A nanobody against a putative bacterial pre-16S rRNA nuclease

Target sequence: MVIISFDVGVKRIGVAVCDANQIIASPLKTLINNNNLDIELKKIFKEYNPEKILIGNPVNMDGSKNNSIDFIEKFVNKIKNLFPDKEIIFWDERLTSKDAEEIMIKANTSRKKRKNKIDMVAAALILRSYLNSNRLR

Starting nanobody: EVQLLESGGGLVQPGGSLRLSCAASGRTFSRYSMAWFRQAPGKERELVSEIFRSGSTNYADSVKGRFTISRDNSKNTLYLQMNSLKPEDTAVYYCNALSLIRGTNSDYWGQGTLVTVSS

This is the structural model for those sequences.
Amino acid sequence: MVIISFDVGVKRIGVAVCDANQIIASPLKTLINNNNLDIELKKIFKEYNPEKILIGNPVNMDGSKNNSIDFIEKFVNKIKNLFPDKEIIFWDERLTSKDAEEIMIKANTSRKKRKNKIDMVAAALILRSYLNSNRLR
Amino acid sequence: EVQLLESGGGLVQPGGSLRLSCAASGRTFSRYSMAWFRQAPGKERELVSEIFRSGSTNYADSVKGRFTISRDNSKNTLYLQMNSLKPEDTAVYYCNALSLIRGTNSDYWGQGTLVTVSS
């Protein structure tokens, strides 16, 4: 079954999905965190119908009181409101925009829209990490 | 892991007030983002209000100006003050705690408390 992952930012949200066999995590798109987000999420969920949702957790924010993560908490509650039966798992991984950009450069140096793709690649790295963790179990 | 227990529901007339409480046990309450959801008969569960770990709050449009969410971390308790209640506020109200700890269930739910607004 398909798993979807989100790398949630203040302005942009990276999205990745896996194949039905949960072997390959692939970047899907980057969403804008604006008033149209609900519509875009509904389109994605209609197309892929994931049973599991993975949310990237900034590792450096664990346990602190910090307004910088309110947007993640808000996004999760939006998902709960829109898709109440979907399982949500946080997967904290030491991913940075630097790591995502480095992988994009190695994988596809010919693309010029790297900024829009950094977030969706980060989402794919989160999902890949999760899939690899489950395989080793 | 955290256990949540709601209380304060009941029957009230339109225009009345109720205060819901949610007592949390287990892990330190301040680590959780908290929220109230509600589910009316025959309807899907909906977000009513949320209070983030930062203390910032948010409300559904249908309850703005009438409901107030608050938390007391020293008592491990979440509150929902509901004023100017309407029949459409009739629902089971659920307390929710959101944990950002990886690889585990990210949210915890209470069993709910029934609020009935009826003459």

The site on the nuclease comprises a helical face from Asp70 to Asn81, the strand residues Asn57 and Phe90, and neighboring loops. The nanobody initially meets the helix with CDR1, CDR2 and part of its framework, while CDR3 reaches across to the strands. Numbering is sequential along each chain, and every substitution is in the binder. All structures, and all gains, losses and ties in binding, are computed estimates rather than measurements. Each mutant is built on and compared with the incumbent, the best design so far.

1. Owing to Ser33→Gly in CDR1 and Asp107→Ser in CDR3, the complex is predicted to strengthen. Gly33 only grazes target Glu73, which the serine lay against, and Ser107 gives up a salt bridge to target Lys80. Binder Arg102 also loses its salt bridge to target Asp92. Binder Asn96 now presses against target Lys80 and binder Leu100 against target Ile69, but the contacts do not clearly explain the gain. This mutant becomes the incumbent.

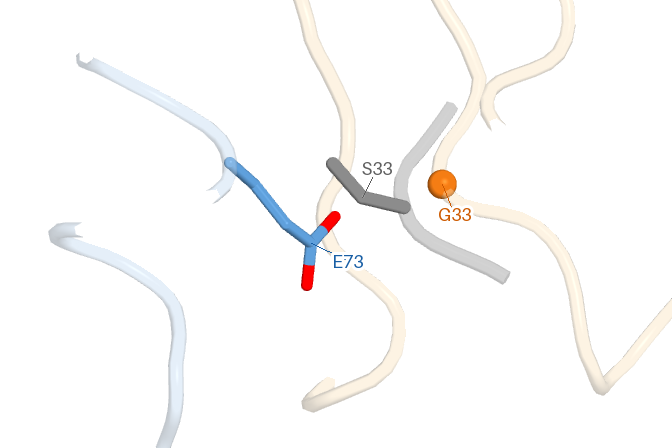
Ser33→Gly beside target Glu73, with the old side chain gray, the new orange and target residues blue. These views use one predicted model apiece and draw its polar contacts as dashes; a bond that most other predictions lack is treated as absent in the text.

2. Should the binder carry Ser54→Ile, Leu98→Thr and Asn105→Tyr, its predicted affinity falls sharply. No reliable binding arrangement emerges. In the incumbent, Ser54 of CDR2 hydrogen-bonds to target Asp70, and Leu98 of CDR3 rests on target Glu73, Val76 and Phe90, while Asn105 contributes little contact. Isoleucine has no hydroxyl and threonine offers less nonpolar surface, so either could be responsible.

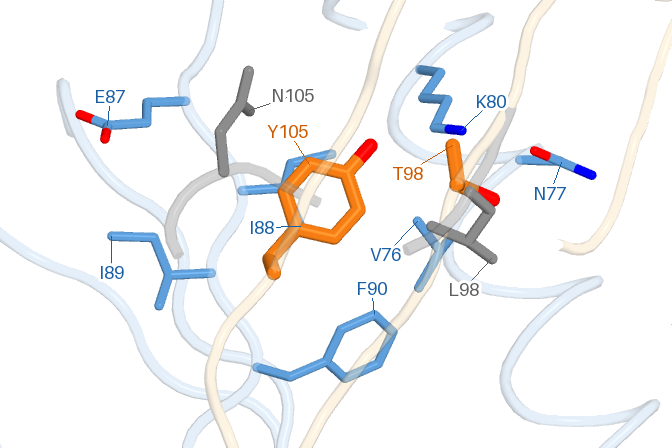
Leu98→Thr and Asn105→Tyr, overlaid on the incumbent's pose near target Val76, Ile88 and Phe90.

3. Note on Ile101→Gly and Ser107→Asp, both in CDR3: modelled binding goes up. Ile101 only brushed target Phe90, whereas Gly101 forms a backbone hydrogen bond to target Asn57, perhaps because glycine permits a bend that other residues resist. Asp107 restores the salt bridge to target Lys80, and binder Leu100 gains contact with target Ile72. Both substitutions are carried forward, and they share the credit.

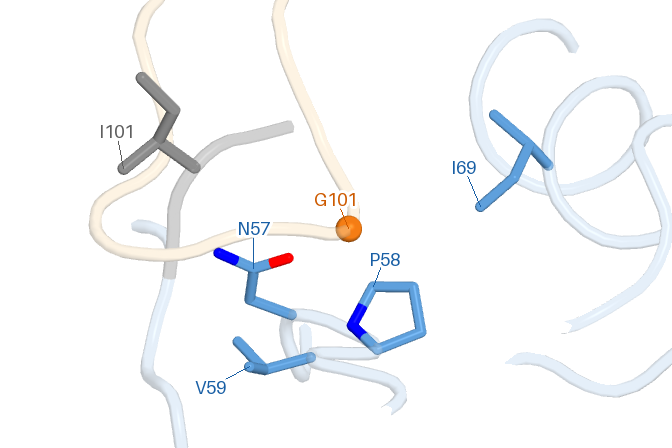
Ile101→Gly near target Asn57, Pro58 and Val59, with the earlier binder overlaid on the new pose.

4. Owing to Arg53→Asn, Ser54→Glu and Gly101→Arg, the complex is expected to weaken greatly. Its geometry becomes too uncertain to read. Asparagine cannot reproduce the salt bridge from Arg53 to target Glu73, glutamate brings a like charge toward target Asp70, and arginine may disturb the backbone that bonds to target Asn57. Any of these could account for the loss.

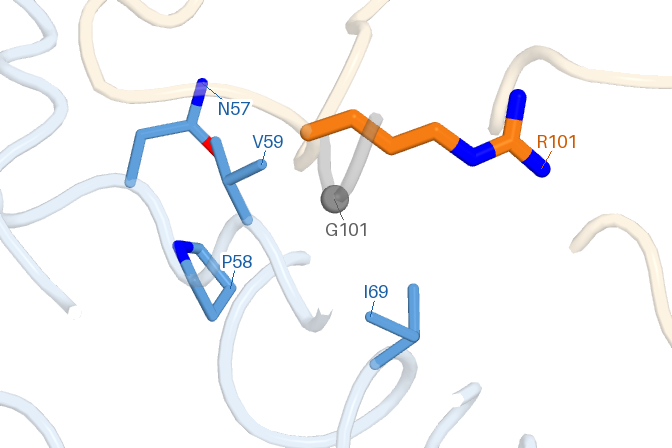
Gly101→Arg, overlaid on the incumbent's pose near target Asn57, Val59 and Ile69.

5. Should the binder carry Phe52→Leu and Ser56→Lys in CDR2, its computed affinity holds roughly steady. Leucine covers target Asp70, Glu73 and Lys74 as phenylalanine does, suggesting that an aromatic ring is not essential here. Lys56 turns a faint contact with target Asp70 into a salt bridge, yet the pair brings no net benefit. The incumbent stays.

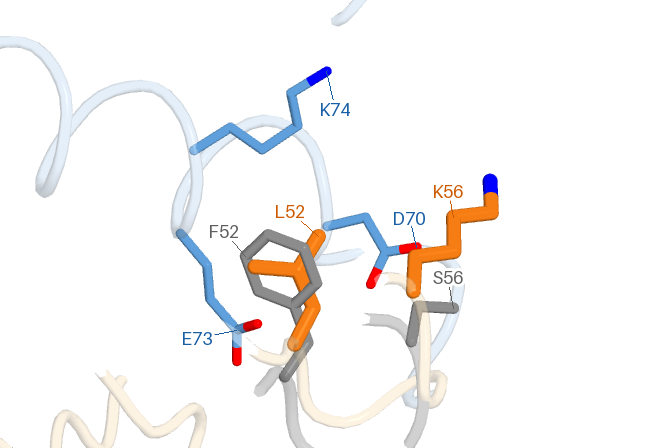
Phe52→Leu and Ser56→Lys beside target Asp70, Glu73 and Lys74.

6. Note on Gly33→Ser, Ser56→Lys and Asn105→Ser: predicted binding rises. Ser33 again lies against target Glu73. In CDR3, Ser105 settles against target Phe90 where asparagine made no lasting contact, and binder Arg102 gains a backbone-to-backbone hydrogen bond with target Met61. Lys56 only skims target Asp70 this time, so its salt bridge is not dependable. A closer fit of CDR3 plausibly helps, although no substitution is isolated. All three pass into the new incumbent.

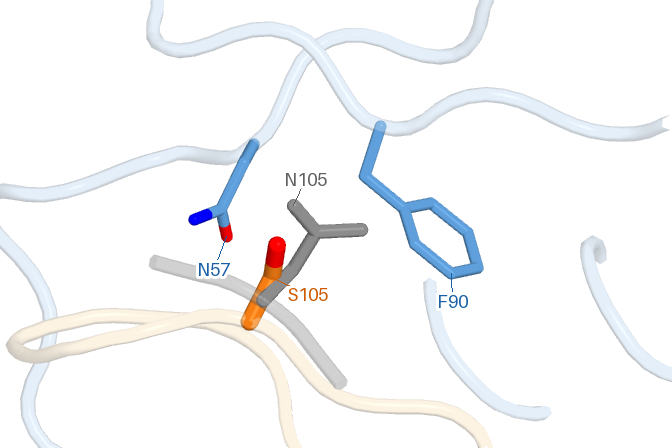
Asn105→Ser near target Asn57 and Phe90.

7. Owing to Asn96→Trp and Leu100→Arg in CDR3, the modelled complex weakens severely. The mutant finds no credible placement on the target. Asn96 normally hydrogen-bonds to target Lys80, and Leu100 nestles among target Asn57, Ile72 and Phe90. Tryptophan replaces a small hydrogen-bond acceptor with a bulky ring, while arginine brings charge to a largely nonpolar patch. Both seem poor matches.

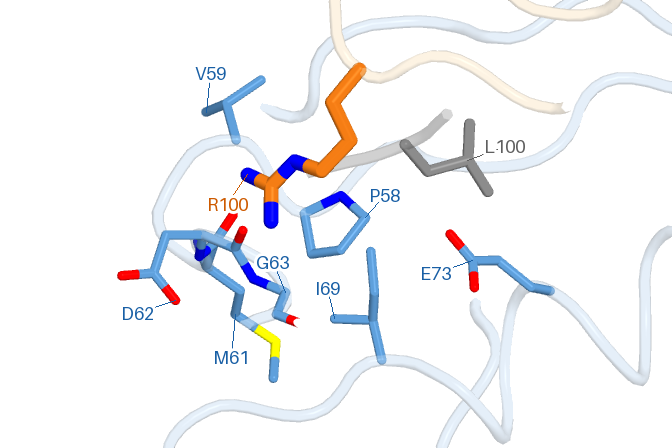
Leu100→Arg, overlaid on the incumbent's pose near target Val59, Met61, Ile69 and Glu73.

8. Should the binder carry Gly101→Thr and Arg102→Asp, its affinity is expected to fall. Thr101 loses the bond to target Asn57, although binder Leu100 and Ser105 now hydrogen-bond to that residue. Arg102 bonded to the backbone of target Met61 and lay against target Asp62, whereas Asp102 keeps only a slight touch on the methionine. Repulsion from the target's aspartate may contribute.

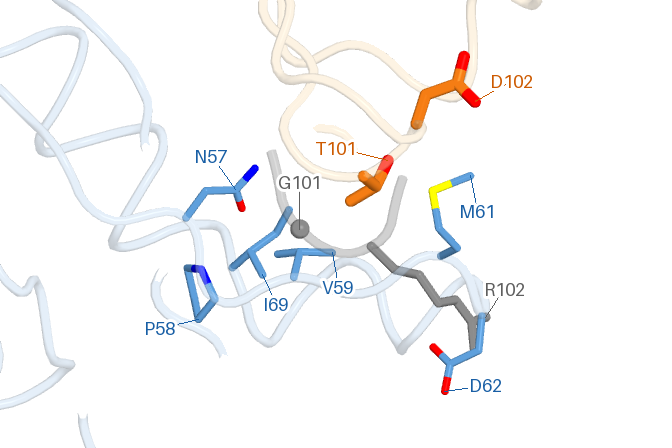
Gly101→Thr and Arg102→Asp near target Asn57, Met61 and Asp62.

9. Note on Arg102→Tyr, Ser105→Lys and Asp107→Ser: computed binding drops steeply. Tyr102 trades target Met61 and Asp62 for broad contact with target Asn57, Asn60, Phe90, Trp91 and Asp92, hydrogen bonds included. However, Lys105 leaves target Phe90, binder Leu100 leaves target Ile72, and the salt bridges to target Lys80 and Glu73 disappear. The tyrosine's new contacts apparently do not compensate. Ser107 also figured in the favorable first mutant, so it is not harmful in every setting.

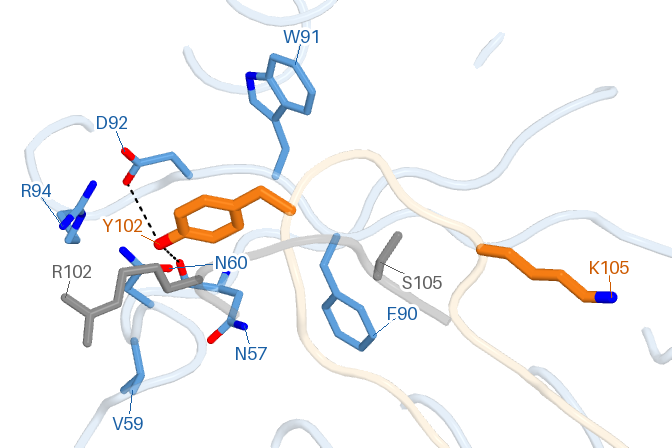
Arg102→Tyr and Ser105→Lys near target Asn57, Phe90 and Asp92, with the incumbent overlaid on the mutant's pose.

10. Owing to Tyr32→Phe in CDR1 and Gly101→Ser, the complex is predicted to weaken markedly. Position 32 has no persistent target contact with either ring. Ser101 loses the hydrogen bond to target Asn57 and merely brushes target Phe90, and binder Arg102 loses its bond to target Met61. Even a small side chain at 101 thus appears to disturb the loop, though an indirect effect of Phe32 cannot be excluded.

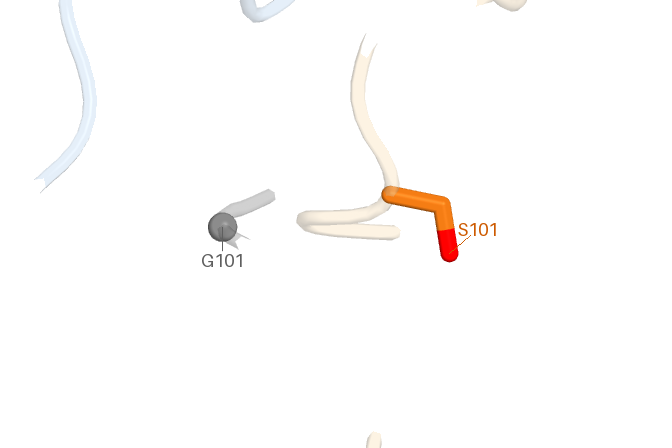
Gly101→Ser, with the incumbent overlaid on the mutant's pose and no target residue near enough to draw.

11. Should the binder carry Leu100→Tyr and Arg102→Lys, its modelled affinity falls a long way. Tyrosine still meets target Ile72 and Phe90, but exchanges target Asn57 for Ile69 and Glu73. Lys102 keeps the positive charge without holding on to target Met61 or Asp62, and binder Trp109 parts from target Lys80. The larger ring may displace the loop, or lysine may be an inadequate stand-in for arginine.

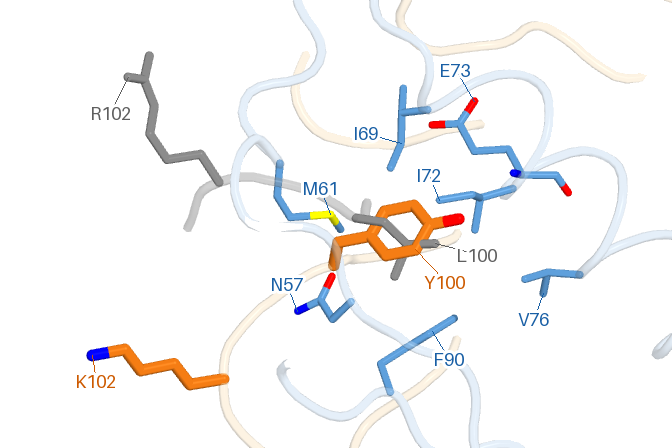
Leu100→Tyr and Arg102→Lys near target Met61, Ile69, Ile72 and Phe90.

12. Note on Phe52→Tyr and Gly103→Asp: predicted binding stays about where it is. Tyr52 covers the same target Asp70, Glu73 and Lys74, again suggesting some latitude at this position. Gly103 of CDR3 was only marginally in touch with target Asn57, so little seems lost when aspartate makes no stable contact. Binder Arg53 additionally reaches target Gly63. The incumbent is retained.

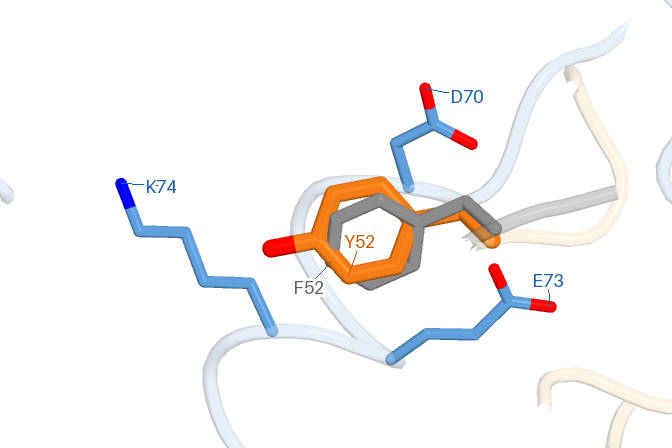
Phe52→Tyr beside target Asp70, Glu73 and Lys74.

13. Owing to Ser33→Arg, Ser54→His and Gly101→Ile, the computed complex becomes far weaker. No trustworthy pose remains. Arginine might complement target Glu73 in charge, but may be too large for the space that Ser33 occupies. Histidine replaces the hydroxyl bonded to target Asp70, and isoleucine removes the glycine bonded to target Asn57. The starting design binds in the model with Ile101, so that residue alone is unlikely to explain the lost pose.

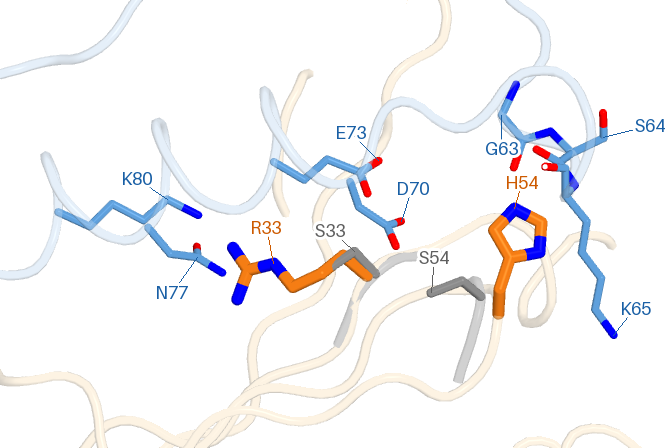
Ser33→Arg and Ser54→His, overlaid on the incumbent's pose near target Asp70, Glu73 and Asn77.

14. Should the binder carry Leu100→Ala and Ser105→Asp, its expected affinity falls heavily. Ala100 still touches target Phe90 and forms a backbone hydrogen bond to target Glu73, but no longer reaches target Asn57 or Ile72. Asp105 comes away from the target's Phe90, and the bond from binder Arg102 to target Met61 breaks. Alanine probably underfills the patch, and a carboxylate is an unlikely partner for an aromatic face.

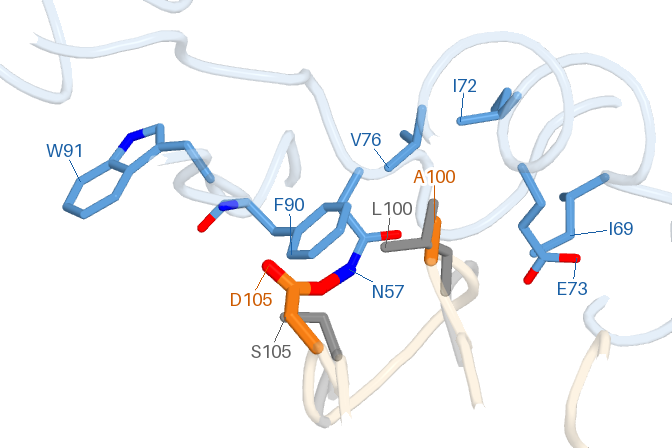
Leu100→Ala and Ser105→Asp near target Asn57, Ile72 and Phe90.

15. Note on Phe52→Tyr, Leu100→Ile and Asp107→Asn: modelled binding goes down substantially. The nanobody shifts on the target. Tyr52 loses target Asp70, Ile100 exchanges target Asn57 for Glu73, and uncharged Asn107 scarcely reaches target Lys80. The bond to target Met61 also goes, as do framework contacts with target Lys80 and Pro84. Because Tyr52 is tolerated in mutant 12, the altered branching at 100 and the missing charge at 107 are the likelier causes.

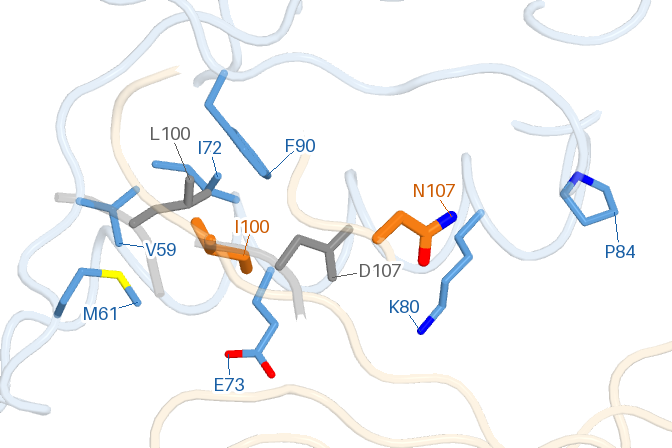
Leu100→Ile and Asp107→Asn near target Ile72, Lys80 and Phe90.

16. Owing to Arg53→Leu and Gly101→Gln, the complex is expected to weaken considerably. Here too the binder moves. Leu53 touches target Glu73 and bonds to it through the backbone, but gives up the salt bridge and the contact with target Ile69. Gln101 loses the bond to target Asn57. CDR3 releases target Met61 and Ile72 and engages target Phe90 and Trp91 through binder Gly103 and Arg102, much as in the starting design.

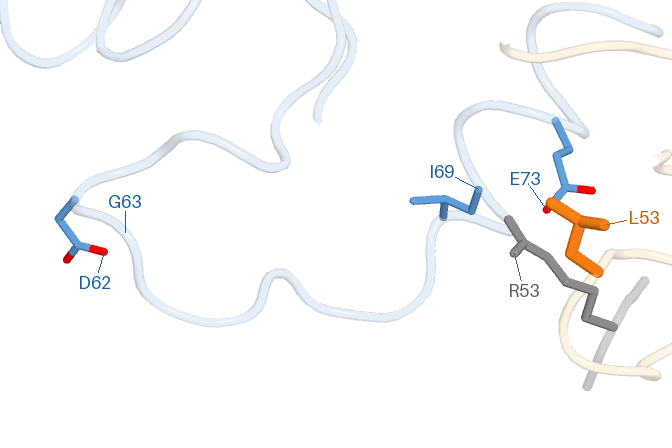
Arg53→Leu near target Asp62, Ile69 and Glu73.

17. Should the binder carry Gly101→Arg and Ser106→Ile, its predicted affinity falls sharply. Ile106 adds nonpolar contact with target Ile88 and Phe90, where serine had no consistent partner. Arg101, however, loses the bond to target Asn57, binder Arg102 moves from target Met61 to Trp91, and binder Leu98 leaves target Phe90. The loop rearranges as in the preceding mutant, which points to their common feature, the loss of Gly101.

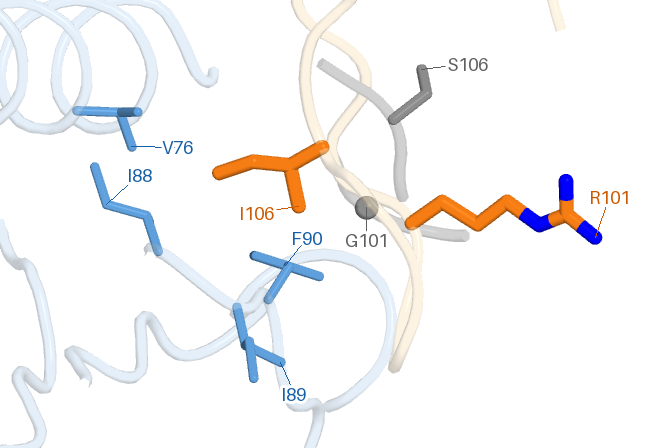
Gly101→Arg and Ser106→Ile near target Val76, Ile88 and Phe90, with the incumbent overlaid on the mutant's pose.

The best design overall is mutant 6, which differs from the start by Ser56→Lys, Ile101→Gly and Asn105→Ser. It is predicted to bind far better than the starting nanobody, and its interface is modelled with confidence.

Final sequence: EVQLLESGGGLVQPGGSLRLSCAASGRTFSRYSMAWFRQAPGKERELVSEIFRSGKTNYADSVKGRFTISRDNSKNTLYLQMNSLKPEDTAVYYCNALSLGRGTSSDYWGQGTLVTVSS

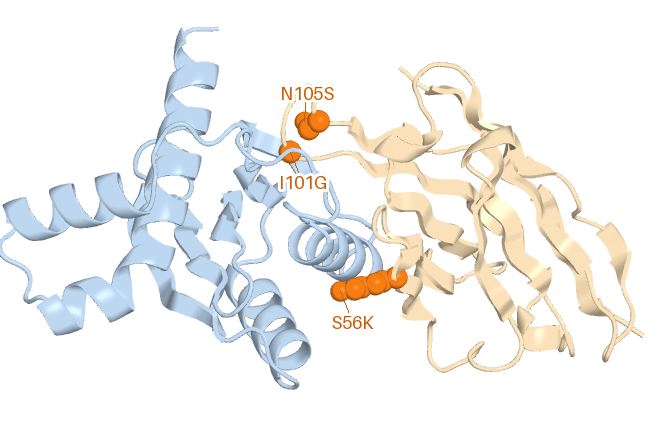
The final complex, with the target pale blue, the binder pale orange and side chains that differ from the start as orange spheres.

The predictions favor a CDR3 that joins nonpolar contact to backbone hydrogen bonding. Binder Leu98 and Leu100 cover the target patch around Ile72, Val76 and Phe90, with a small Ser105 alongside. Gly101 bonds to target Asn57, and Arg102 reaches target Met61 and Asp62.

Along the target helix, the predictions favor complementary polar groups: binder Arg53 for Glu73, Ser54 for Asp70, Glu50 for Asn77, and Asn96 and Asp107 for Lys80. Binder Ser33 fits against target Glu73, while framework Phe37, Glu44, Leu47 and Trp109 support the end around target Lys80, Asn81 and Pro84. Binder position 52 appears to accept phenylalanine, leucine or tyrosine, and 103 tolerates aspartate. The value of Lys56 is unproven.

The models argue against any side chain at binder position 101, a change of size, shape or charge at 100, charged residues at 105, bulkier residues at 54, and replacing either Arg53 or Arg102. Because every mutant combines substitutions, these preferences are inferences. They are best supported at 100 and 101, where every mutant that replaces the leucine or the glycine is predicted to bind less well, even when it gains contacts elsewhere.